# Shaping a nanobody against FeoA

The target is FeoA, a small protein involved in bacterial iron transport. The site lies mainly on its strands, with neighbouring loops at the edges.

Target sequence: MPNNVCLLSDLTPGDSAIITSISEEAPDAVRRRLNDLGFAPGTPITMTRRAPMGDPSMFRLRDYNICLRKSEAQQLHVTTPTSP

Starting nanobody: QVQLQESGGGLVQPGGSLRLSCSASGSISSMYVMGWYRQALGKQRELVANIFSNGNTVYIDSVKGRFTISRDNAKNMVYLQMNSLKPEDTAVYFCNAIRFPTPRPSKIDEYWGQGTQVTVSS

Every structure and binding outcome here is computed, and nothing has been measured. Numbering runs sequentially along each chain, without an antibody numbering scheme, and all mutations are in the binder.

Initially, binder Y32 (CDR1), F52 (CDR2), I98 and F100 (both CDR3) surround target I18, while framework Y37 and CDR3 E110 engage target R62. Each variant is compared with the current lead, beginning with this design.

## The strand face around target I18

What does N54E + F100V do? It is predicted to bind far more weakly, with no reliable docking. CDR2's N54 has no lasting contact, whereas F100 covers target S16, A17, I18 and P81. Valine probably cannot fill that space, though the added charge may also matter.

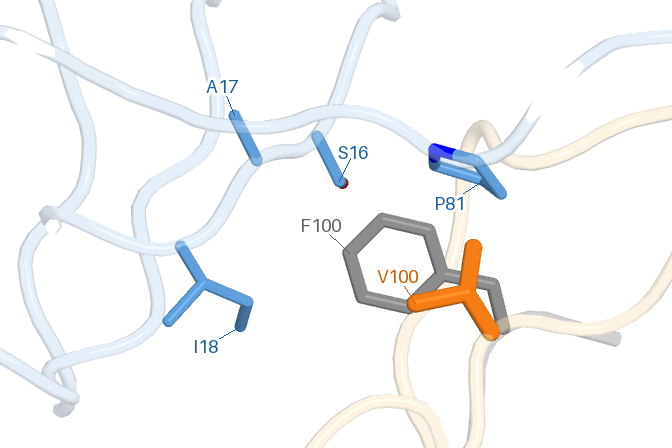
F100V beside target S16, A17, I18 and P81, with the old side chain gray, the new orange and the target blue. These views use one predicted model apiece and draw its polar contacts as dashes; the discussion ignores those that don't recur across predictions.

How does Y32L + N50R + N54D + F100T fare? The predicted effect is strongly negative, and the binder's placement is uncertain. Leucine cannot make Y32's hydrogen bonds to target N3 and T79, and threonine lacks F100's broad face. Arginine also adds bulk where CDR2's N50 grazes target P41 and G42.

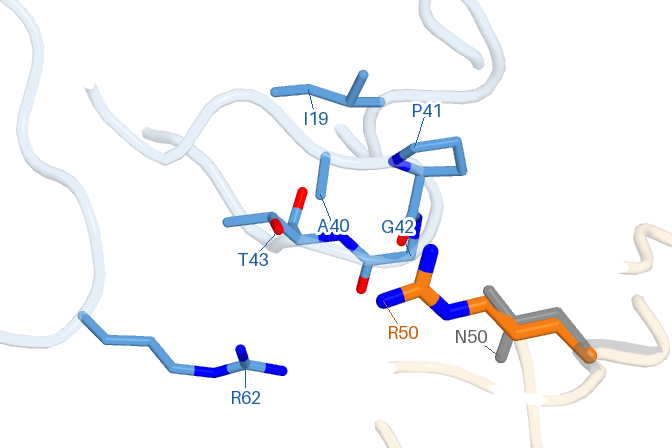
N50R, overlaid on the earlier pose, near target P41, G42 and R62.

What follows from I98M + F100I + S106P + I108L? Affinity is expected to fall sharply, and no clear binding mode emerges. These CDR3 mutations are all hydrophobic, but they reshape the side chains covering target S16, I18 and P44. Shape plausibly matters as much as hydrophobicity.

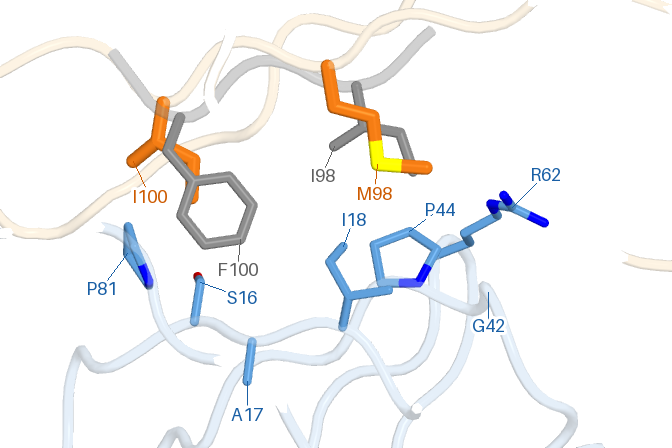
F100I and I98M near target I18, P44 and P81.

And S53N + F100Y + R104I + I108V? The variant is predicted to bind more weakly, without a dependable pose. Binder S53 and R104 have no persistent contacts, so suspicion falls on the hydroxyl added at 100 and the shorter side chain facing target S16 and P44.

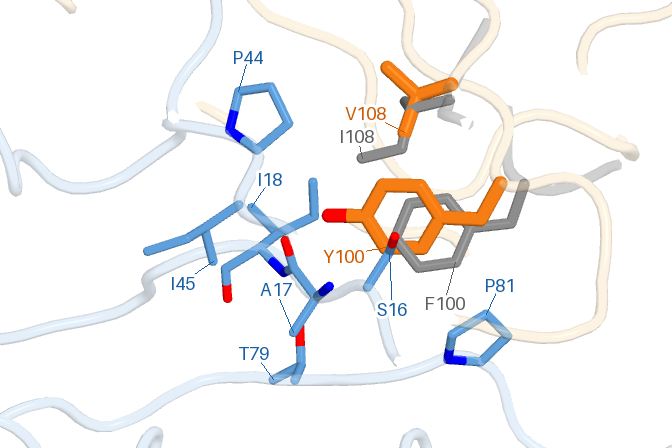
F100Y and I108V, overlaid on the earlier pose, near target S16, I18 and P44.

What about Y32V + V33L + P103D + I108Q? It is predicted to destabilize the complex greatly, leaving the docking unresolved. Binder V33 and P103 only brush the target. Likelier costs are losing Y32's ring and hydroxyl and placing a polar amide against target P44.

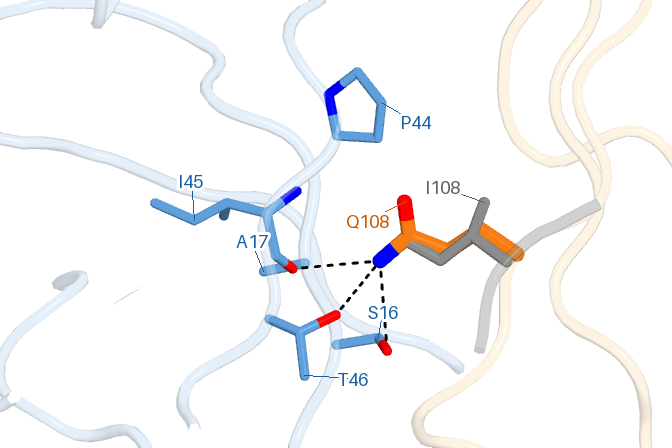
I108Q near target S16, A17 and P44.

Where does Y32L + F52V + R104I + E110I lead? The predicted effect is very negative, with no trustworthy pose. Two aromatic rings leave target I18, and isoleucine cannot replace E110's salt bridge to target R62. Any of these losses could contribute.

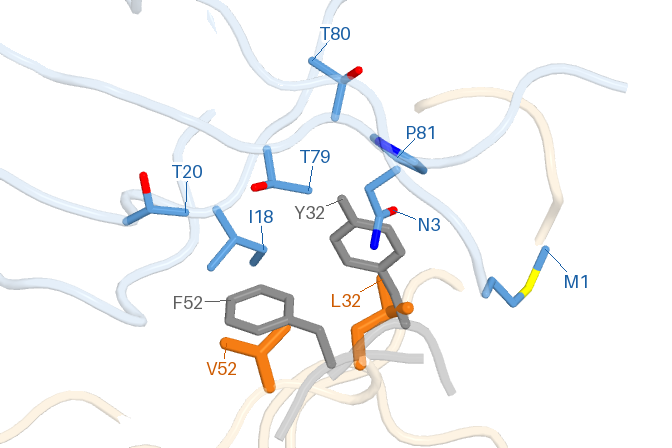
Y32L and F52V near target N3, I18, T20 and T79.

## CDR3 and the flanking loops

What is the effect of P103V + I108L? It is expected to enhance affinity, and this variant becomes the current lead. L108 keeps isoleucine's contacts with target S16 and P44 and also reaches A17, I18 and P81, while V103 makes no lasting contact. Binder N96 gains a hydrogen bond to target R62, though E110 loses its packing there. Leucine's different branching may fit better, but removing proline could also relax the loop.

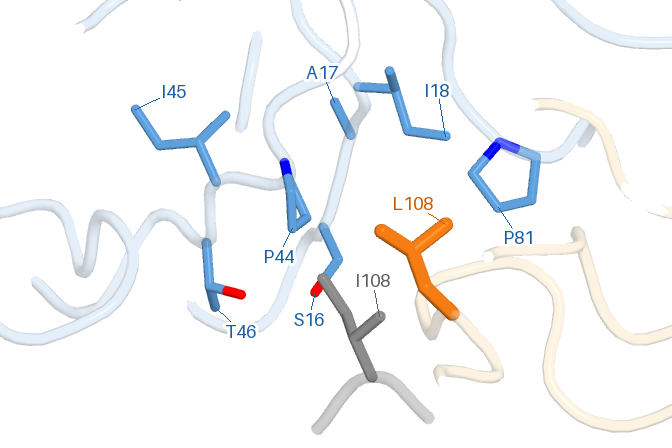
I108L among target S16, A17, I18, P44 and P81.

How does F52R + T102N compare? It is predicted to bind more weakly. In the current lead, F52 rests on target P41 and G42, which arginine only skims. N102 loses threonine's contact with target M1, and L108 loses target P44 and P81. A flat ring probably suits the proline–glycine turn better than a flexible, charged chain.

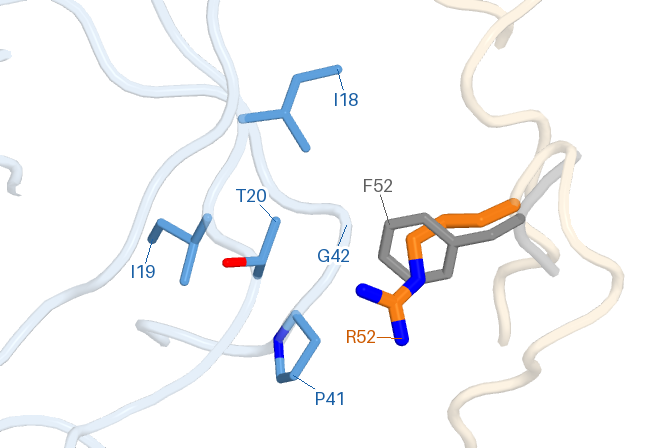
F52R near target T20, P41 and G42.

What happens with V33I + V58L + S106W + L108F? Affinity is expected to drop steeply, and the docking becomes unreliable. Every side chain grows, including CDR2's V58 against target P41 and S106, whose backbone pairs with that of target S16. Crowding is a reasonable explanation.

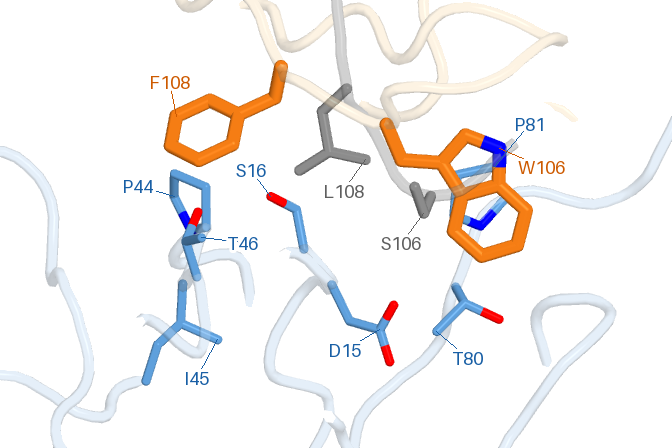
L108F and S106W near target D15, S16, P44 and P81.

What does I98W + P105H bring? It is predicted to destabilize the complex severely, with no convincing placement. I98 sits against target I18 and P44, where tryptophan may be too large. Histidine also replaces a rigid proline resting on target T82 and P84.

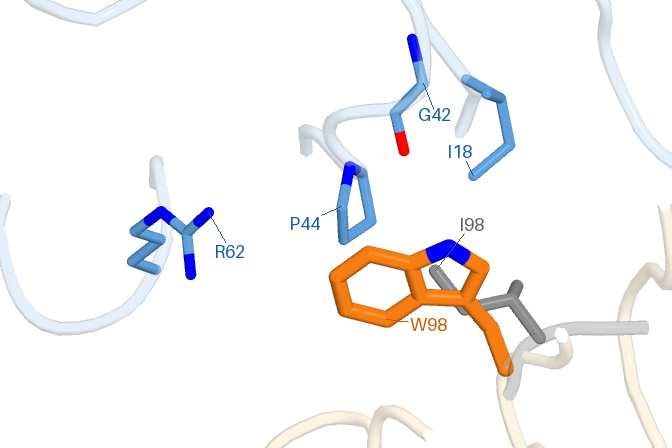
I98W near target I18, G42 and P44.

How does Y32E + I98L + S106P + K107E turn out? The predicted effect is negative. L98 preserves the contacts with target I18 and P44, and P106 still bonds to target S16 through its backbone. However, E32 trades a hydrogen bond to target T79 for one to N3, and E107 loses lysine's bond to the backbone of target G14. These changes, and the loss of N96's bond to target R62, may outweigh the packing gained elsewhere.

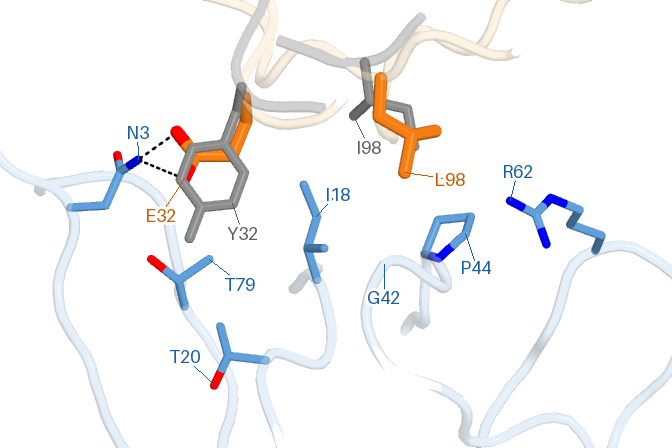
Y32E and I98L near target N3, I18, P44 and T79.

And P101I + T102N + K107R + D109E? This variant is predicted to bind more tightly and is carried forward as the current lead. The new residues hardly touch the target, and the bond to target G14 disappears, so their own contacts do not explain the gain. Binder V103 now lies against target M1 and P81, and V33 against I18. Replacing P101 may let CDR3 settle differently.

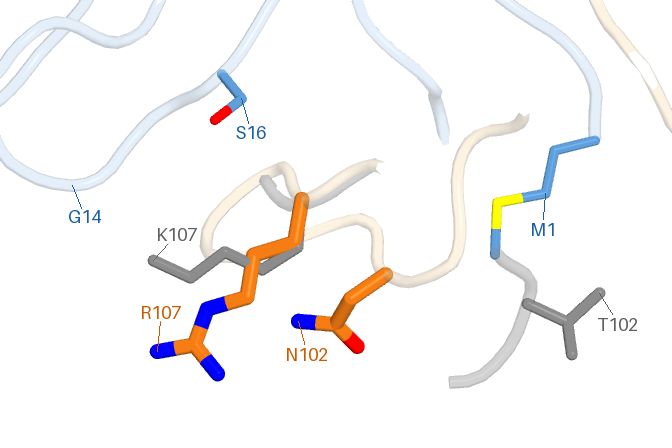
K107R and T102N near target M1, G14 and S16.

## The strand face and its rim

What comes of F52Y + N96M + F100V + N102G? It is expected to reduce affinity greatly, and no pose is well supported. F100 now spans target I18, T79, T80 and P81, a stretch valine is unlikely to cover. Glycine may also loosen the loop, and methionine removes a polar group near target R62.

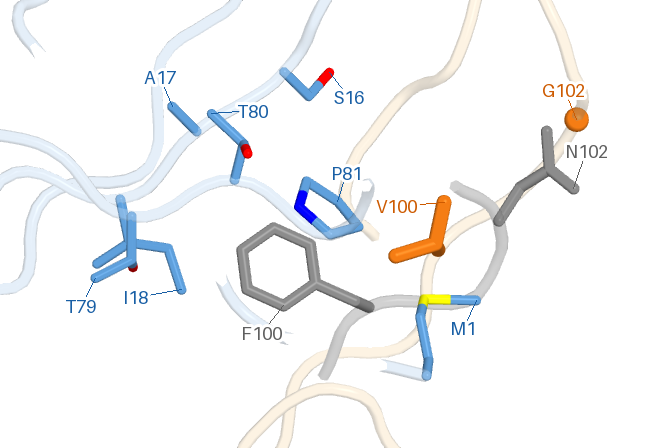
F100V and N102G near target M1, I18, T79 and P81.

How does V58G + I98T perform? It is predicted to destabilize the complex. Glycine gives up V58's contact with target P41, and T98 keeps target I18 but loses P44. Both prolines lose nonpolar cover, which likely accounts for the decline.

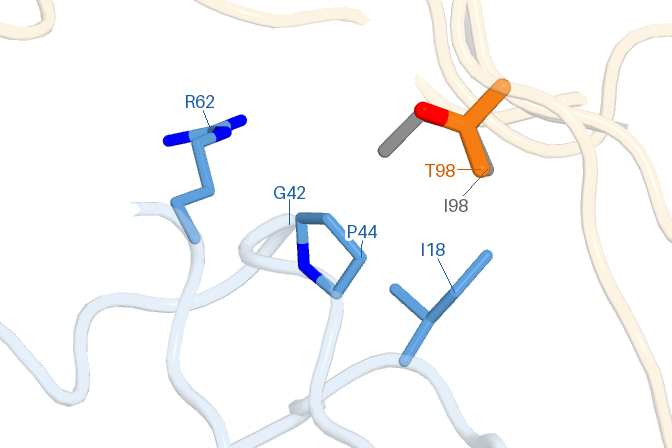
I98T near target I18, G42 and P44.

What about N50A + N102H + S106N + E110Y? The predicted effect is strongly negative, with the binding mode left uncertain. Alanine cannot make N50's hydrogen bond to the backbone of target P41, and tyrosine removes the charge paired with target R62. Asparagine may also disturb S106's close hydrogen bonding with target D15 and S16.

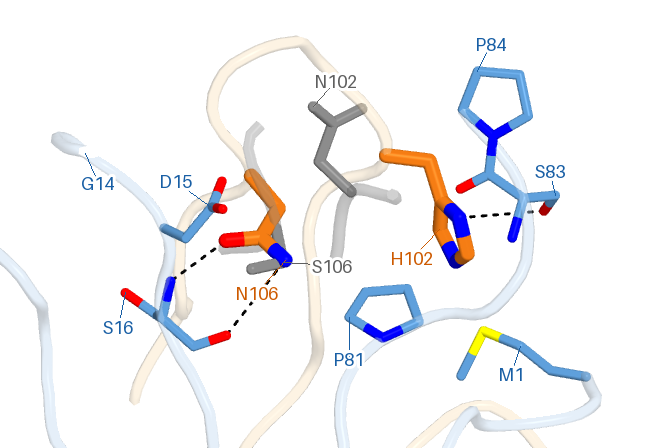
S106N and N102H near target M1, D15, S16 and P81.

What does F100I + I101F change? The variant is predicted to bind much more weakly. I100 retains target I18 and P81 but loses T79 and T80, while F101 merely brushes P81. Binder N102 gains contacts along target P81 to S83 as V103 loses its own. A ring at 101 apparently cannot substitute for one at 100.

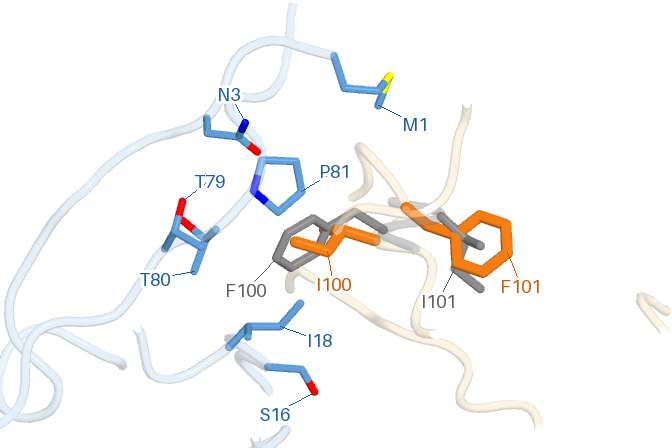
F100I and I101F near target I18, T79, T80 and P81.

How does F100R + N102F fare? A large loss of affinity is expected, and the binder finds no reliable position. Arginine brings charge to the largely nonpolar patch around target I18 and P81. The new ring at 102, where asparagine barely reaches the target, evidently does not compensate.

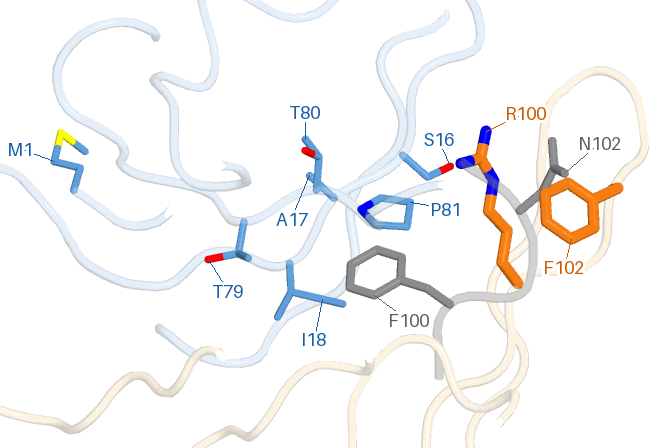
F100R and N102F near target M1, I18 and P81.

Where does N50Q + L108A leave the complex? It is predicted to be less stable. The longer Q50 loses the hydrogen bond to target P41, and A108 leaves target P44 while only grazing S16. Binder Y32 gains contacts with target T80 and P81, but F52 and Y37 lose packing, suggesting that the binder shifts.

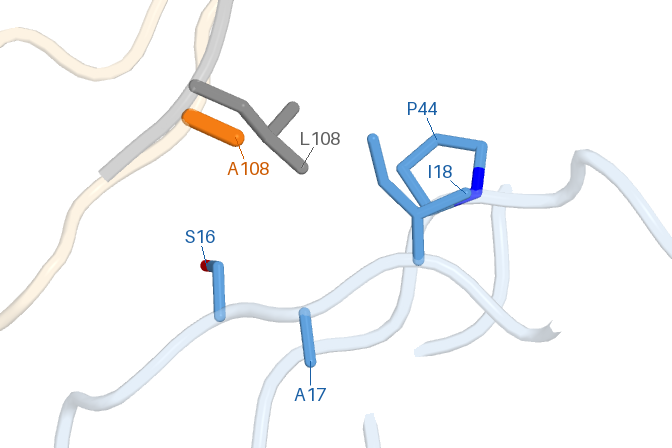
L108A near target S16, I18 and P44.

What results from N50P + F100Y + I101E + V103A? The predicted effect is negative. Y100 adds hydrogen bonds to target T79 and the I18 backbone. Yet P50 loses the bond to target P41, A103 gives up target M1, P81 and T82, and S106 loses its bond to target D15. These losses could mask any benefit from tyrosine.

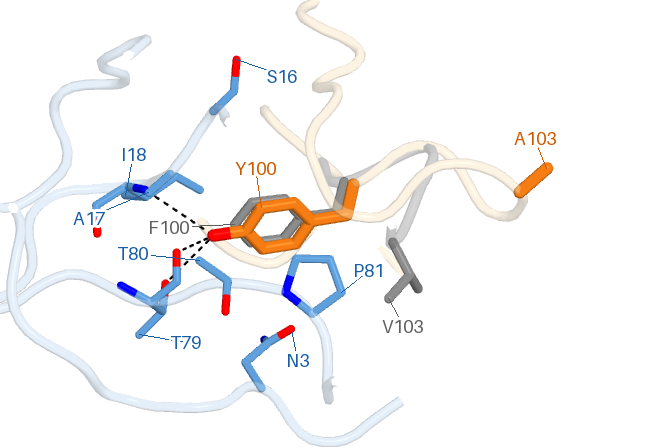
F100Y and V103A near target I18, T79, T80 and P81.

## What FeoA asks of a binder

The best design carries P101I + T102N + P103V + K107R + I108L + D109E. It is predicted to bind far more tightly than the start, although its modelled interface is only moderately certain.

Final sequence: QVQLQESGGGLVQPGGSLRLSCSASGSISSMYVMGWYRQALGKQRELVANIFSNGNTVYIDSVKGRFTISRDNAKNMVYLQMNSLKPEDTAVYFCNAIRFINVRPSRLEEYWGQGTQVTVSS

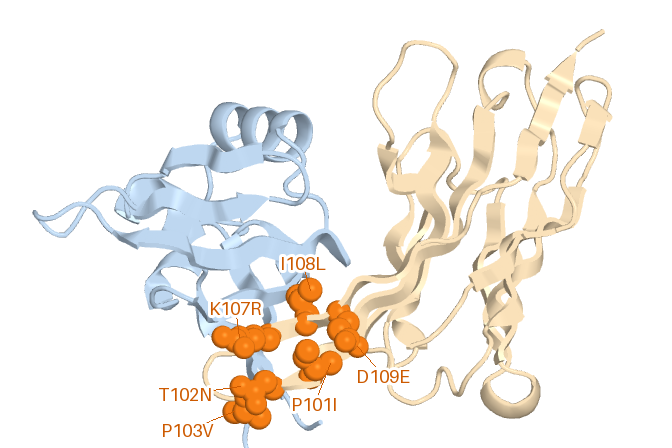
The final complex, with the target pale blue, the binder pale orange and side chains that differ from the start as orange spheres.

The predictions favor a closely fitted hydrophobic cover over target I18, P44 and P81: phenylalanine at binder position 100, isoleucine at 98 and leucine at 108, extended by V103. Y32 supplies a ring and a hydroxyl at target T79, while F52 and V58 cover target P41. Around these, they favor short polar residues, N50 and S106, bonding to target P41 and D15/S16, and acidic E110 with Y37 at target R62.

They disfavor small or charged replacements for the aromatic residues, large rings at 98, 106 or 108, and trimming the side chains over target P41 and P44. Every variant replacing F100 is predicted to bind more weakly, those with tyrosine least severely. Because mutations always come in groups, each single-position preference remains an inference.